# An antibody Fv against a bacterial anti-sigma factor antagonist

Let's begin with an arginine. It sat on a loop of our target, a bacterial anti-sigma factor antagonist, at a site otherwise built from helices, which supplied a second arginine and a patch of hydrophobic side chains.

Here was the target: MELYIETRTKNQAYIIDVQGEVDLYSSPTMREYILKTLRQQHPPLLIIELSRVNYMDSSGIATLVEGLQLANEYHIKFRLVGLSPIVLEVFQLARLERVFAIFKTEEEALKDD

And here was the starting antibody Fv: VH: QVQLQESGPGLVKPSETLSLTCTVSGFSIEGDEYHWVRQAPGKGLEWLGVITKFGYIGYNTPFTSRLTISVDTSKNQFSLKLSSVTAADTAVYYCAREADEALQHWGQGTLVTVSS VL: EIVLTQSPDFQSVTPKEKVTITCRASQSVGNYLHWYQQKPDQSPKLLIKHASTLQSGIPSRFSGSGSGTDFTLTINSLEAEDAATYYCQQGKELPLTFGQGTKLEIK

Modelled complex:
Amino acid sequence: MELYIETRTKNQAYIIDVQGEVDLYSSPTMREYILKTLRQQHPPLLIIELSRVNYMDSSGIATLVEGLQLANEYHIKFRLVGLSPIVLEVFQLARLERVFAIFKTEEEALKDD
Amino acid sequence: QVQLQESGPGLVKPSETLSLTCTVSGFSIEGDEYHWVRQAPGKGLEWLGVITKFGYIGYNTPFTSRLTISVDTSKNQFSLKLSSVTAADTAVYYCAREADEALQHWGQGTLVTVSS
Amino acid sequence: EIVLTQSPDFQSVTPKEKVTITCRASQSVGNYLHWYQQKPDQSPKLLIKHASTLQSGIPSRFSGSGSGTDFTLTINSLEAEDAATYYCQQGKELPLTFGQGTKLEIK
């Protein structure tokens, strides 16, 4: 499956919608969108919408960790939305659920201020 | 067999930077989570920060402006730097490995005294 | 951050007595609550993880119970070697936090 990424804004939040599979081949594309947004747009809140991501490997996870680290350096809130059960299980095995702010819906991620 | 060993200067002058290294043997530093914890004389345990799987580095809130944790995977080491130290930073500093969600393995600790 | 409050801060105990130490969390930590023993001039030693799982090599007189916000460490029939400071620690979320400690002394 090819990776498709769209960006949008809502209530001063910047939202990166990701669809497909995030793996070694595709993760550089997601990385580029995340880092560009953090460095250039510098929003108060960045949301990574993952509800249409059906697979993510260690390269995808490492990309999200890099994004979180940079967001923290810039004092930008970084939130994940819609992790599938399979991806969430990988996050839980690595104890990343205590590192990331994870929400079921975009509405919850926008509202939790 | 997992072993952790803290190393670094035991005496640091006020306003300078405290620097410590933890050398890990028996496990790869990339495979688990590693923490710094300190204990001022006669006081309790205070968590300082962690290096997690996939490279996230987290700090306790009071230390975010002064504390840097880094890793050197080629030497299987992780390090702590605490800038602008005062006497309040005098403590025994421990490194610890988190295994199965608990701090299973601890170094022996090293006393760092902040004094002129 | 999750605050852990231990009780008592200090207890002087006669050998062979039962000792109970409590740990109360300011919010639920599920079973992510661990107990450590620290003797003078030594590193902390993990006794019990996940509220009740006794670690290998720890005497069976130690036990833990509780979940959520209220936890108990019990030493059934205290021995002289158990004189130490005991800490609870939550691993539910970052920052990790410890209780203030409970010092046990032998009468």

Nothing was measured in an experiment; every structure and binding effect was a computational prediction. Residues were numbered sequentially along each chain, and I'll mark the antibody's with VH or VL.

In the starting model, VH E33 and VH E98 formed salt bridges with target R98, and VL L94 rested against it. The loop arginine, target R95, lay against VH E101 and VL Y32, while VL G91 made backbone hydrogen bonds to both arginines. CDR-H2 covered the hydrophobic patch with VH K53, F54 and Y56. A script chose the mutations, each time applying them to the best design so far, which I'll call the working design.

## VL G91D

Here's the takeaway for VL G91D: predicted binding held steady. The aspartate, in CDR-L3, kept the backbone hydrogen bonds to target R95 and R98 and added a salt bridge to R95. Perhaps the cost of stripping water from the carboxylate cancelled that attraction. The starting sequence remained the working design.

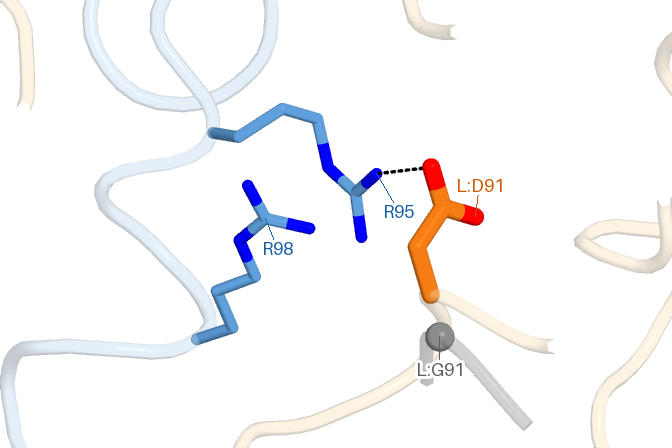
VL G91D beside target R95 and R98, with the old residue in gray, the new side chain in orange and the target's residues in blue. In every panel, a dashed line is a polar contact in that particular model; the discussion ignores those that don't recur across predictions.

## VH Y56V

Against the target, VH Y56V made for a far worse predicted binder. The tyrosine had lain against target L68 and V99, and with valine the antibody could not be placed reliably. A short, branched side chain presumably could not reach across that surface as the ring had. The tyrosine stayed.

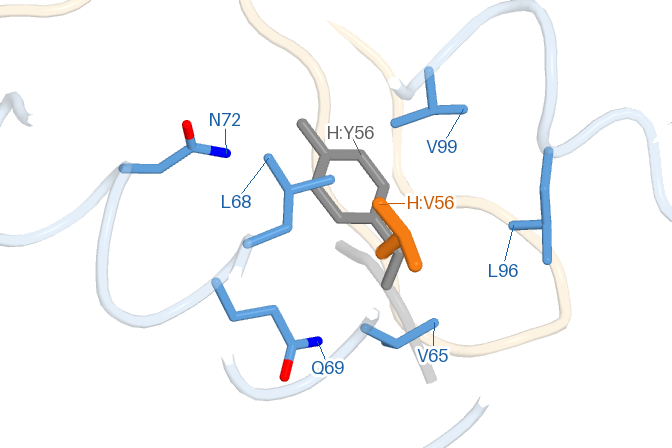
VH Y56V with target V65, L68, Q69 and V99.

## VH Y56F

The VH Y56F variant probably bound about as strongly, by prediction. Phenylalanine covered target L68 and V99 just as tyrosine had. Set beside the valine result, this suggested that the ring mattered and its hydroxyl was dispensable. The working design did not change.

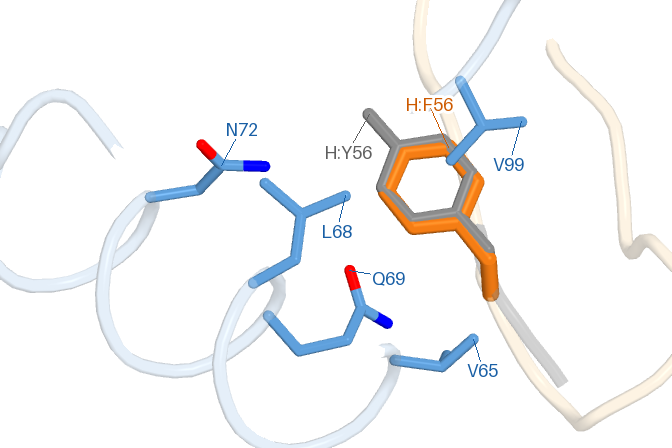
VH Y56F with target V65, L68, Q69 and V99.

## VH K53G/F54V/Y56F

For VH K53G/F54V/Y56F, the predicted strength of binding shrank sharply. VH K53 had touched target A94, VH F54 had nestled among target S58, I61, A94 and L96, and VH Y56 had covered target L68 and V99. No dependable complex emerged, and the design was dropped. Since VH Y56F alone was tolerated, suspicion fell on trimming the other two side chains, though their effects could not be separated.

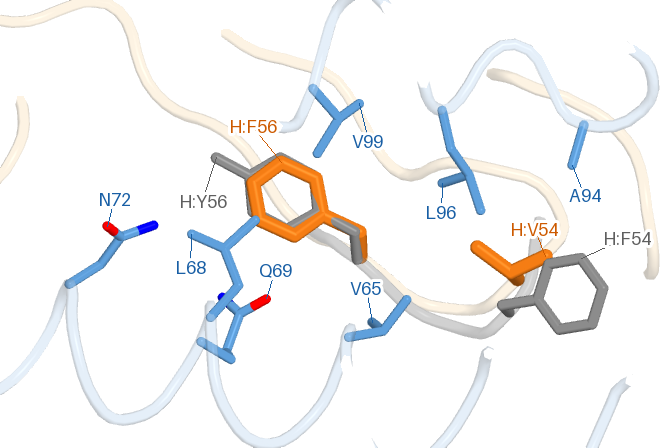
VH F54V and Y56F with target L68, A94, L96 and V99.

## VH E101D

The takeaway for VH E101D was that predicted binding improved. In CDR-H3, glutamate had merely leaned on target R95, whereas aspartate formed a salt bridge with it. The charge was the same, so the likely explanation was geometry: one methylene fewer put the carboxylate where the arginine could meet it. Although VH K53 lost its contact with target A94, this became the working design.

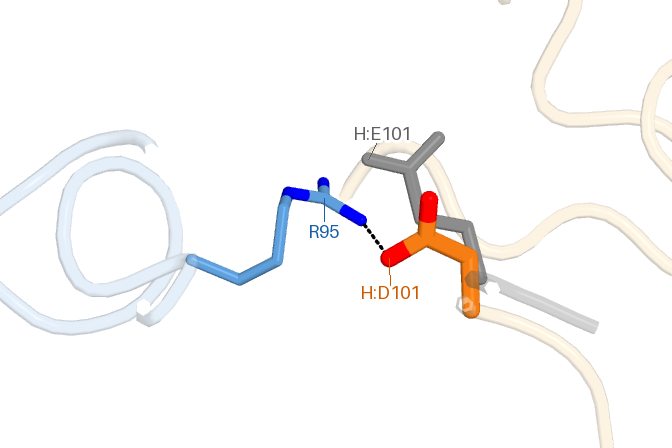
VH E101D beside target R95.

## VL G91D on the VH E101D background

Against the target, VL G91D now made for an essentially unchanged binder in the calculation. Again it kept the backbone hydrogen bonds to both arginines and added a salt bridge to target R95. VH K53 also regained target A94, and VH Y56 reached target Q69. The extra contacts brought no evident benefit, and the mutation was left out.

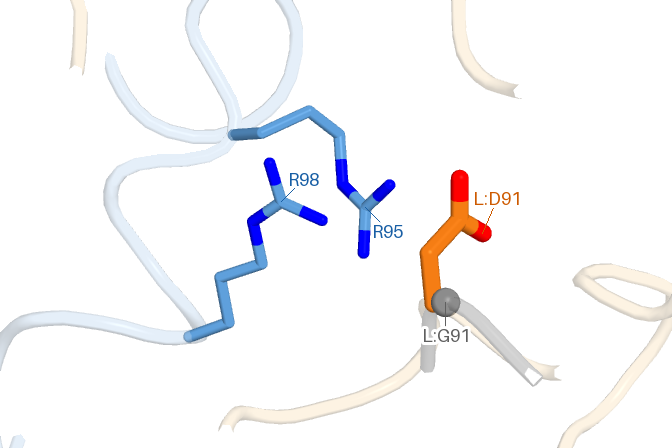
VL G91D beside target R95 and R98.

## VH G55Y

The VH G55Y variant was expected to bind about as strongly as the working design. This CDR-H2 glycine had grazed target V65 and Q69, and tyrosine only brushed V65. The large ring apparently found room but little to bury itself against. Glycine was retained.

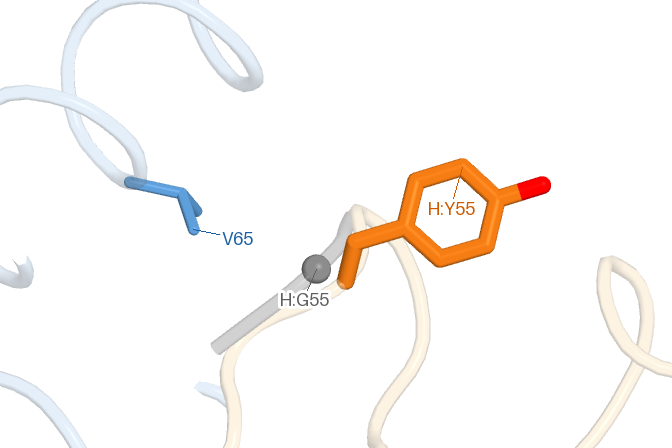
VH G55Y beside target V65.

## VL L96K

For VL L96K, the computed strength of binding fell steeply. The CDR-L3 leucine had made only glancing contact with target R98, and the variant had no trustworthy bound arrangement. Lysine may have repelled the arginine or disturbed the antibody's own packing. It was discarded.

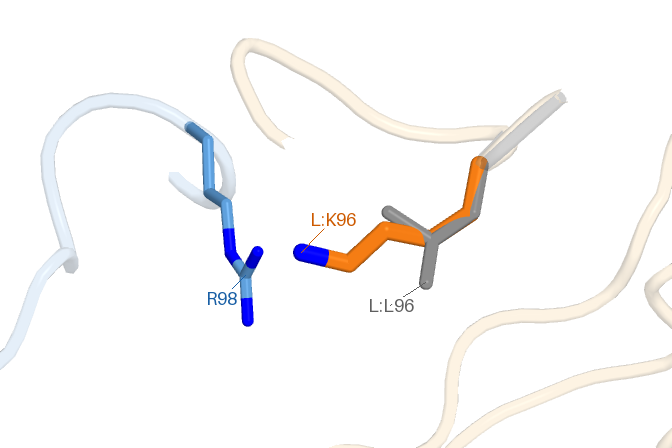
VL L96K laid onto the earlier design's pose, beside target R98.

## VH Y56F/E98S and VL G91D

Here's the takeaway for VH Y56F/E98S with VL G91D: modelled binding improved. VH F56 kept target L68 and V99 and added Q69. In CDR-H3, VH S98 gave up the glutamate's salt bridge to target R98 and made no lasting contact. VL D91 kept the backbone hydrogen bonds, this time without a salt bridge. Nearby, VH K53 and F54 picked up target A94, while VH F54 let go of target V65.

Notice that a salt bridge vanished and the design still advanced. The other two mutations had been neutral singly, but VH E98S was never tried alone, so we cannot assign the credit. All three entered the working design.

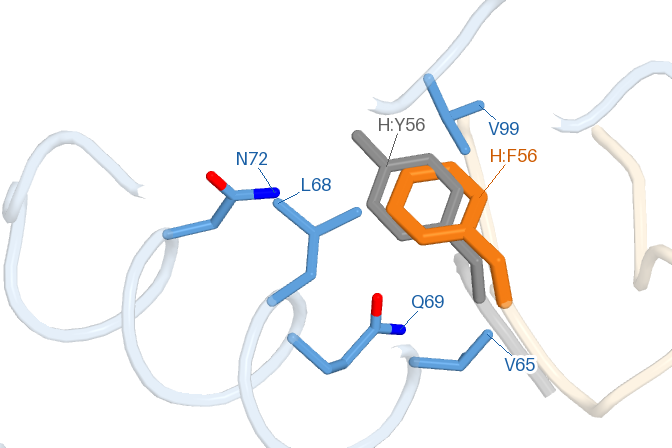
VH Y56F with target V65, L68, Q69 and V99.

## VH E33R/D101G

Against the target, VH E33R/D101G made for a much poorer predicted binder. VH E33, in CDR-H1, had paired with target R98, and VH D101 with target R95. Both acids were now gone, with a positive charge replacing one, and no convincing complex was found. Lost charge complementarity was the natural reading, and both acids stayed in the working design.

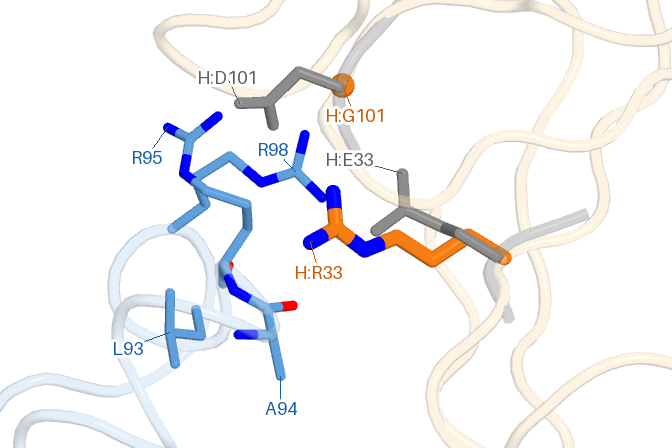
VH E33R/D101G laid onto the earlier design's pose, near target R95 and R98.

## VH T52Y/K53M/F56Q

The VH T52Y/K53M/F56Q variant probably bound far less strongly, according to the model. VH T52 had skimmed target L96, VH K53 had met target A94, and VH F56 had covered target L68, Q69 and V99. The variant's placement was uncertain. Trading the ring for a polar amide may have hurt, but so might crowding from the tyrosine or losing the lysine. None was kept.

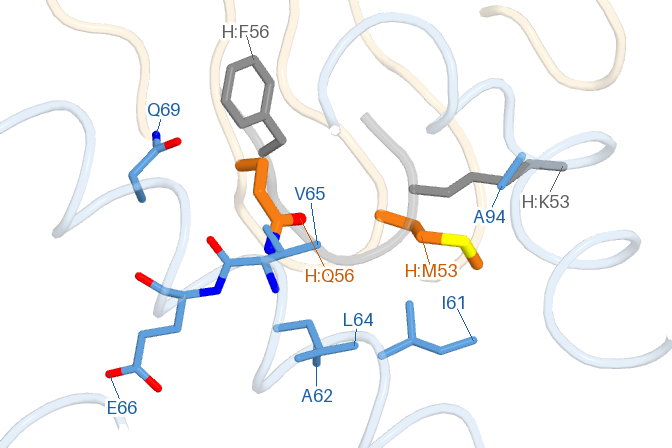
VH K53M and F56Q laid onto the earlier design's pose, near target V65, Q69 and A94.

## VH F54I and VL Y32F/L94I

For VH F54I with VL Y32F/L94I, the predicted strength of binding dropped a long way. The two VL positions still touched target R95 and R98, respectively. VH I54, however, held only target L96, losing S58, I61 and A94, and VH K53 also came off target A94. That pointed to the missing ring, without isolating it. The design was set aside.

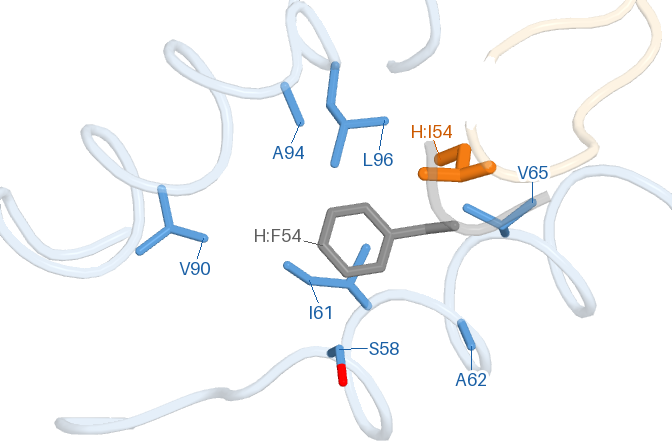
VH F54I with target S58, I61, A94 and L96.

## VH E33F/D101W

The takeaway for VH E33F/D101W was that predicted binding deteriorated badly. The acids that had bridged to target R98 and R95 became bulky aromatics, and the model settled on no clear complex. Rings can stack against arginine, but here they seemed no substitute for carboxylates. The working design stood.

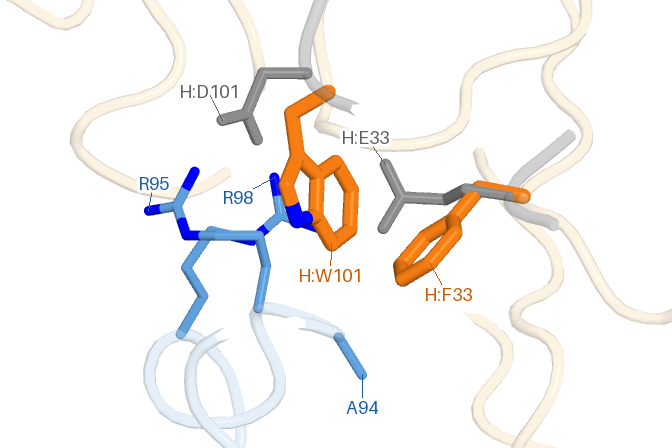
VH E33F/D101W laid onto the earlier design's pose, near target A94, R95 and R98.

## VH G31F

Against the target, VH G31F made for a far weaker binder in the prediction. This CDR-H1 glycine had no persistent target contact, and the variant could not be positioned with confidence, so contacts did not explain the loss. Possibly the loop needed glycine's small size or backbone freedom. Glycine stayed.

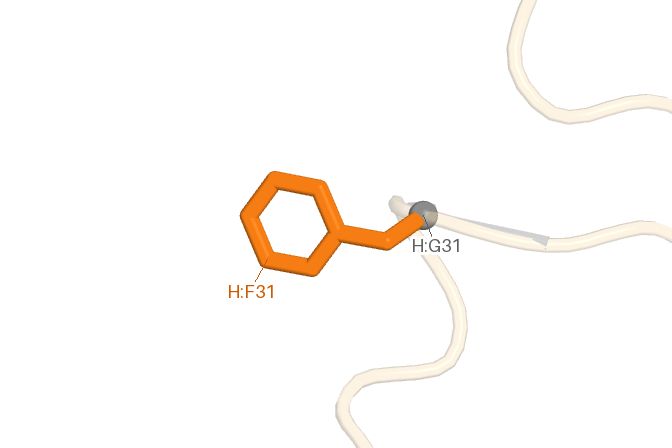
VH G31F laid onto the earlier design's pose, with no target residue close enough to draw.

## VH T52I/K53R

The VH T52I/K53R variant was predicted to bind more strongly. Where threonine had only skimmed target L96, isoleucine settled against it, a sensible pairing of two nonpolar side chains. Arginine preserved the lysine's contact with target A94, and VH F54 extended to target V90. Snugger hydrophobic packing was a plausible cause, though neither mutation was tested alone. Both joined the working design.

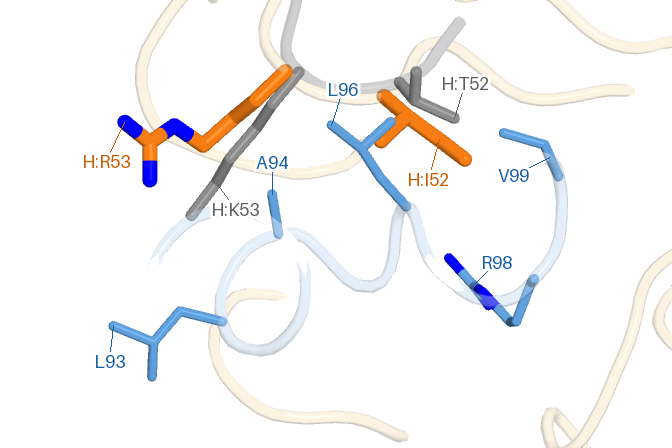
VH T52I/K53R with target A94, L96, R98 and V99.

## VH G55D

For VH G55D, the modelled strength of binding shrank greatly. Like glycine, aspartate just grazed target V65 and Q69. VH I52 lost target L96, although VH F54 gained target A62 and VL L94 closed on target R98 and V99. Tyrosine had been tolerated here in an earlier background, so charge beside a hydrophobic patch seemed a likelier problem than size. The mutation was rejected.

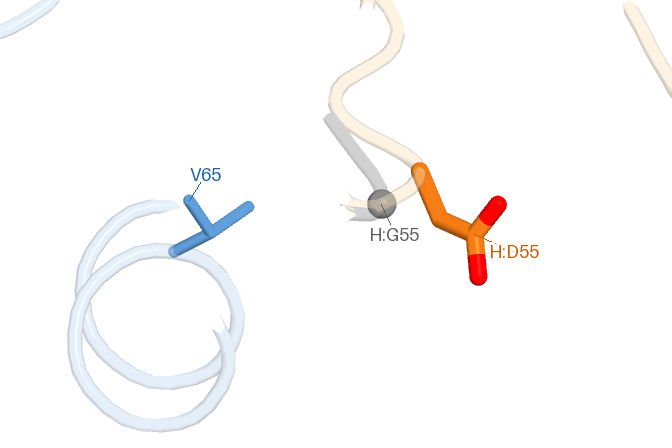
VH G55D beside target V65.

## VH F54Y/F56L

Here's the takeaway for VH F54Y/F56L: computed binding deteriorated severely. VH Y54 kept target I61 and L96, but exchanged S58, V90 and A94 for V65 and a backbone hydrogen bond to Q69. VH L56 traded target L68 for V65, VH I52 slid from target L96 to V99, and VL L94 gained target R98. The loop appeared to have shifted, whether from the added hydroxyl, the lost ring or both. Neither mutation was carried forward.

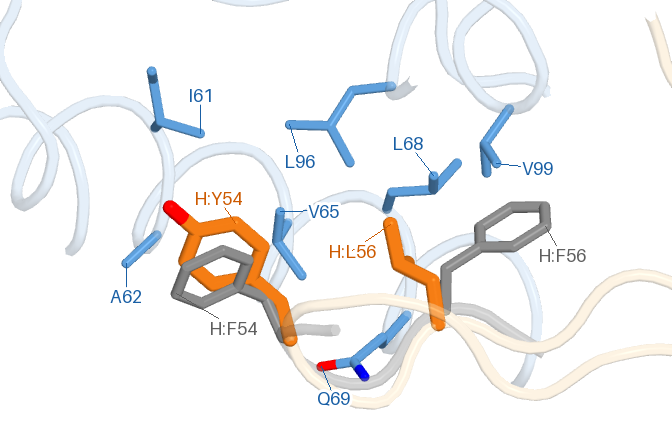
VH F54Y/F56L, with the old binder laid onto the new pose, near target I61, V65, L68, Q69, L96 and V99.

## VH E33V/F54I and VL L94Q

The variant with VH E33V/F54I and VL L94Q was expected to bind much less strongly. It removed the acid paired with target R98, the ring spanning the hydrophobic patch, and a leucine lightly touching target R98 and V99. With no reliable structure, the blame could not be divided, though the VH changes echoed earlier losses. It was not adopted.

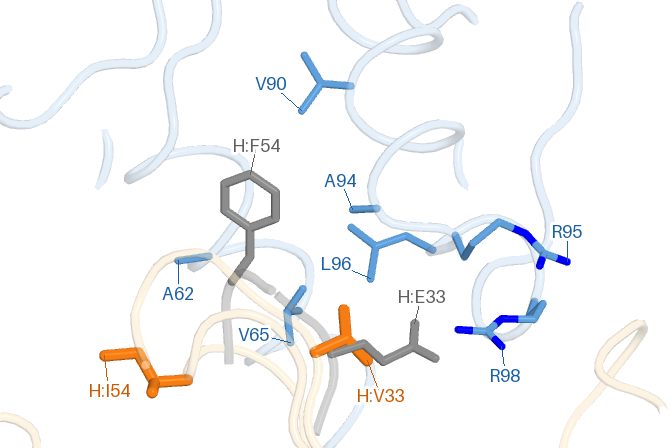
VH E33V/F54I laid onto the earlier design's pose, near target V90, A94, L96 and R98.

## What the predictions favored

The best design overall carried VH T52I/K53R/Y56F/E98S/E101D and VL G91D. It was predicted to bind far better than the start, with a confidently modelled interface.

Here was its sequence: VH: QVQLQESGPGLVKPSETLSLTCTVSGFSIEGDEYHWVRQAPGKGLEWLGVIIRFGFIGYNTPFTSRLTISVDTSKNQFSLKLSSVTAADTAVYYCARSADDALQHWGQGTLVTVSS VL: EIVLTQSPDFQSVTPKEKVTITCRASQSVGNYLHWYQQKPDQSPKLLIKHASTLQSGIPSRFSGSGSGTDFTLTINSLEAEDAATYYCQQDKELPLTFGQGTKLEIK

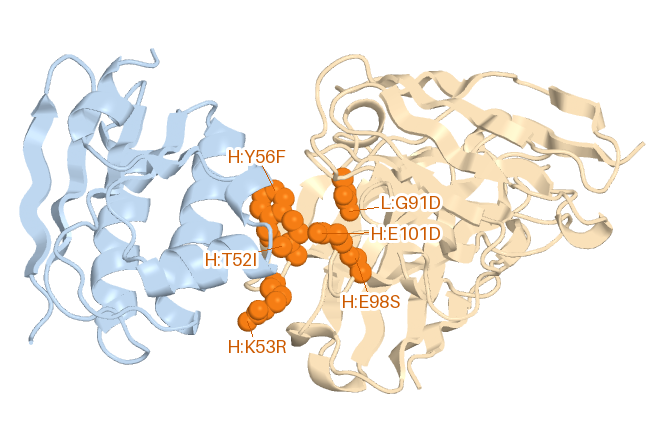
The whole final complex, with the target in pale blue, the binder in pale orange and the side chains that differ from the start as orange spheres.

So what did this target want? At its arginines, the predictions favored well-placed acids: glutamate at VH 33 for target R98 and aspartate at VH 101 for target R95. VL Y32 also lay against R95, and VL D91 and K92 made backbone hydrogen bonds to it. More salt bridges were not automatically better, and the one from VH E98 proved expendable.

On the hydrophobic patch, they favored phenylalanine at VH 54, against target S58, I61, V90, A94 and L96, and an aromatic ring at VH 56, over target L68, Q69 and V99. The VH I52 and R53 pair covered target L96 and A94, while VH I57 made a backbone hydrogen bond to target Q69.

They disfavored designs that replaced either ring with a smaller side chain, removed the acids at VH 33 and 101 together, or placed aspartate at VH 55, lysine at VL 96 or phenylalanine at VH 31.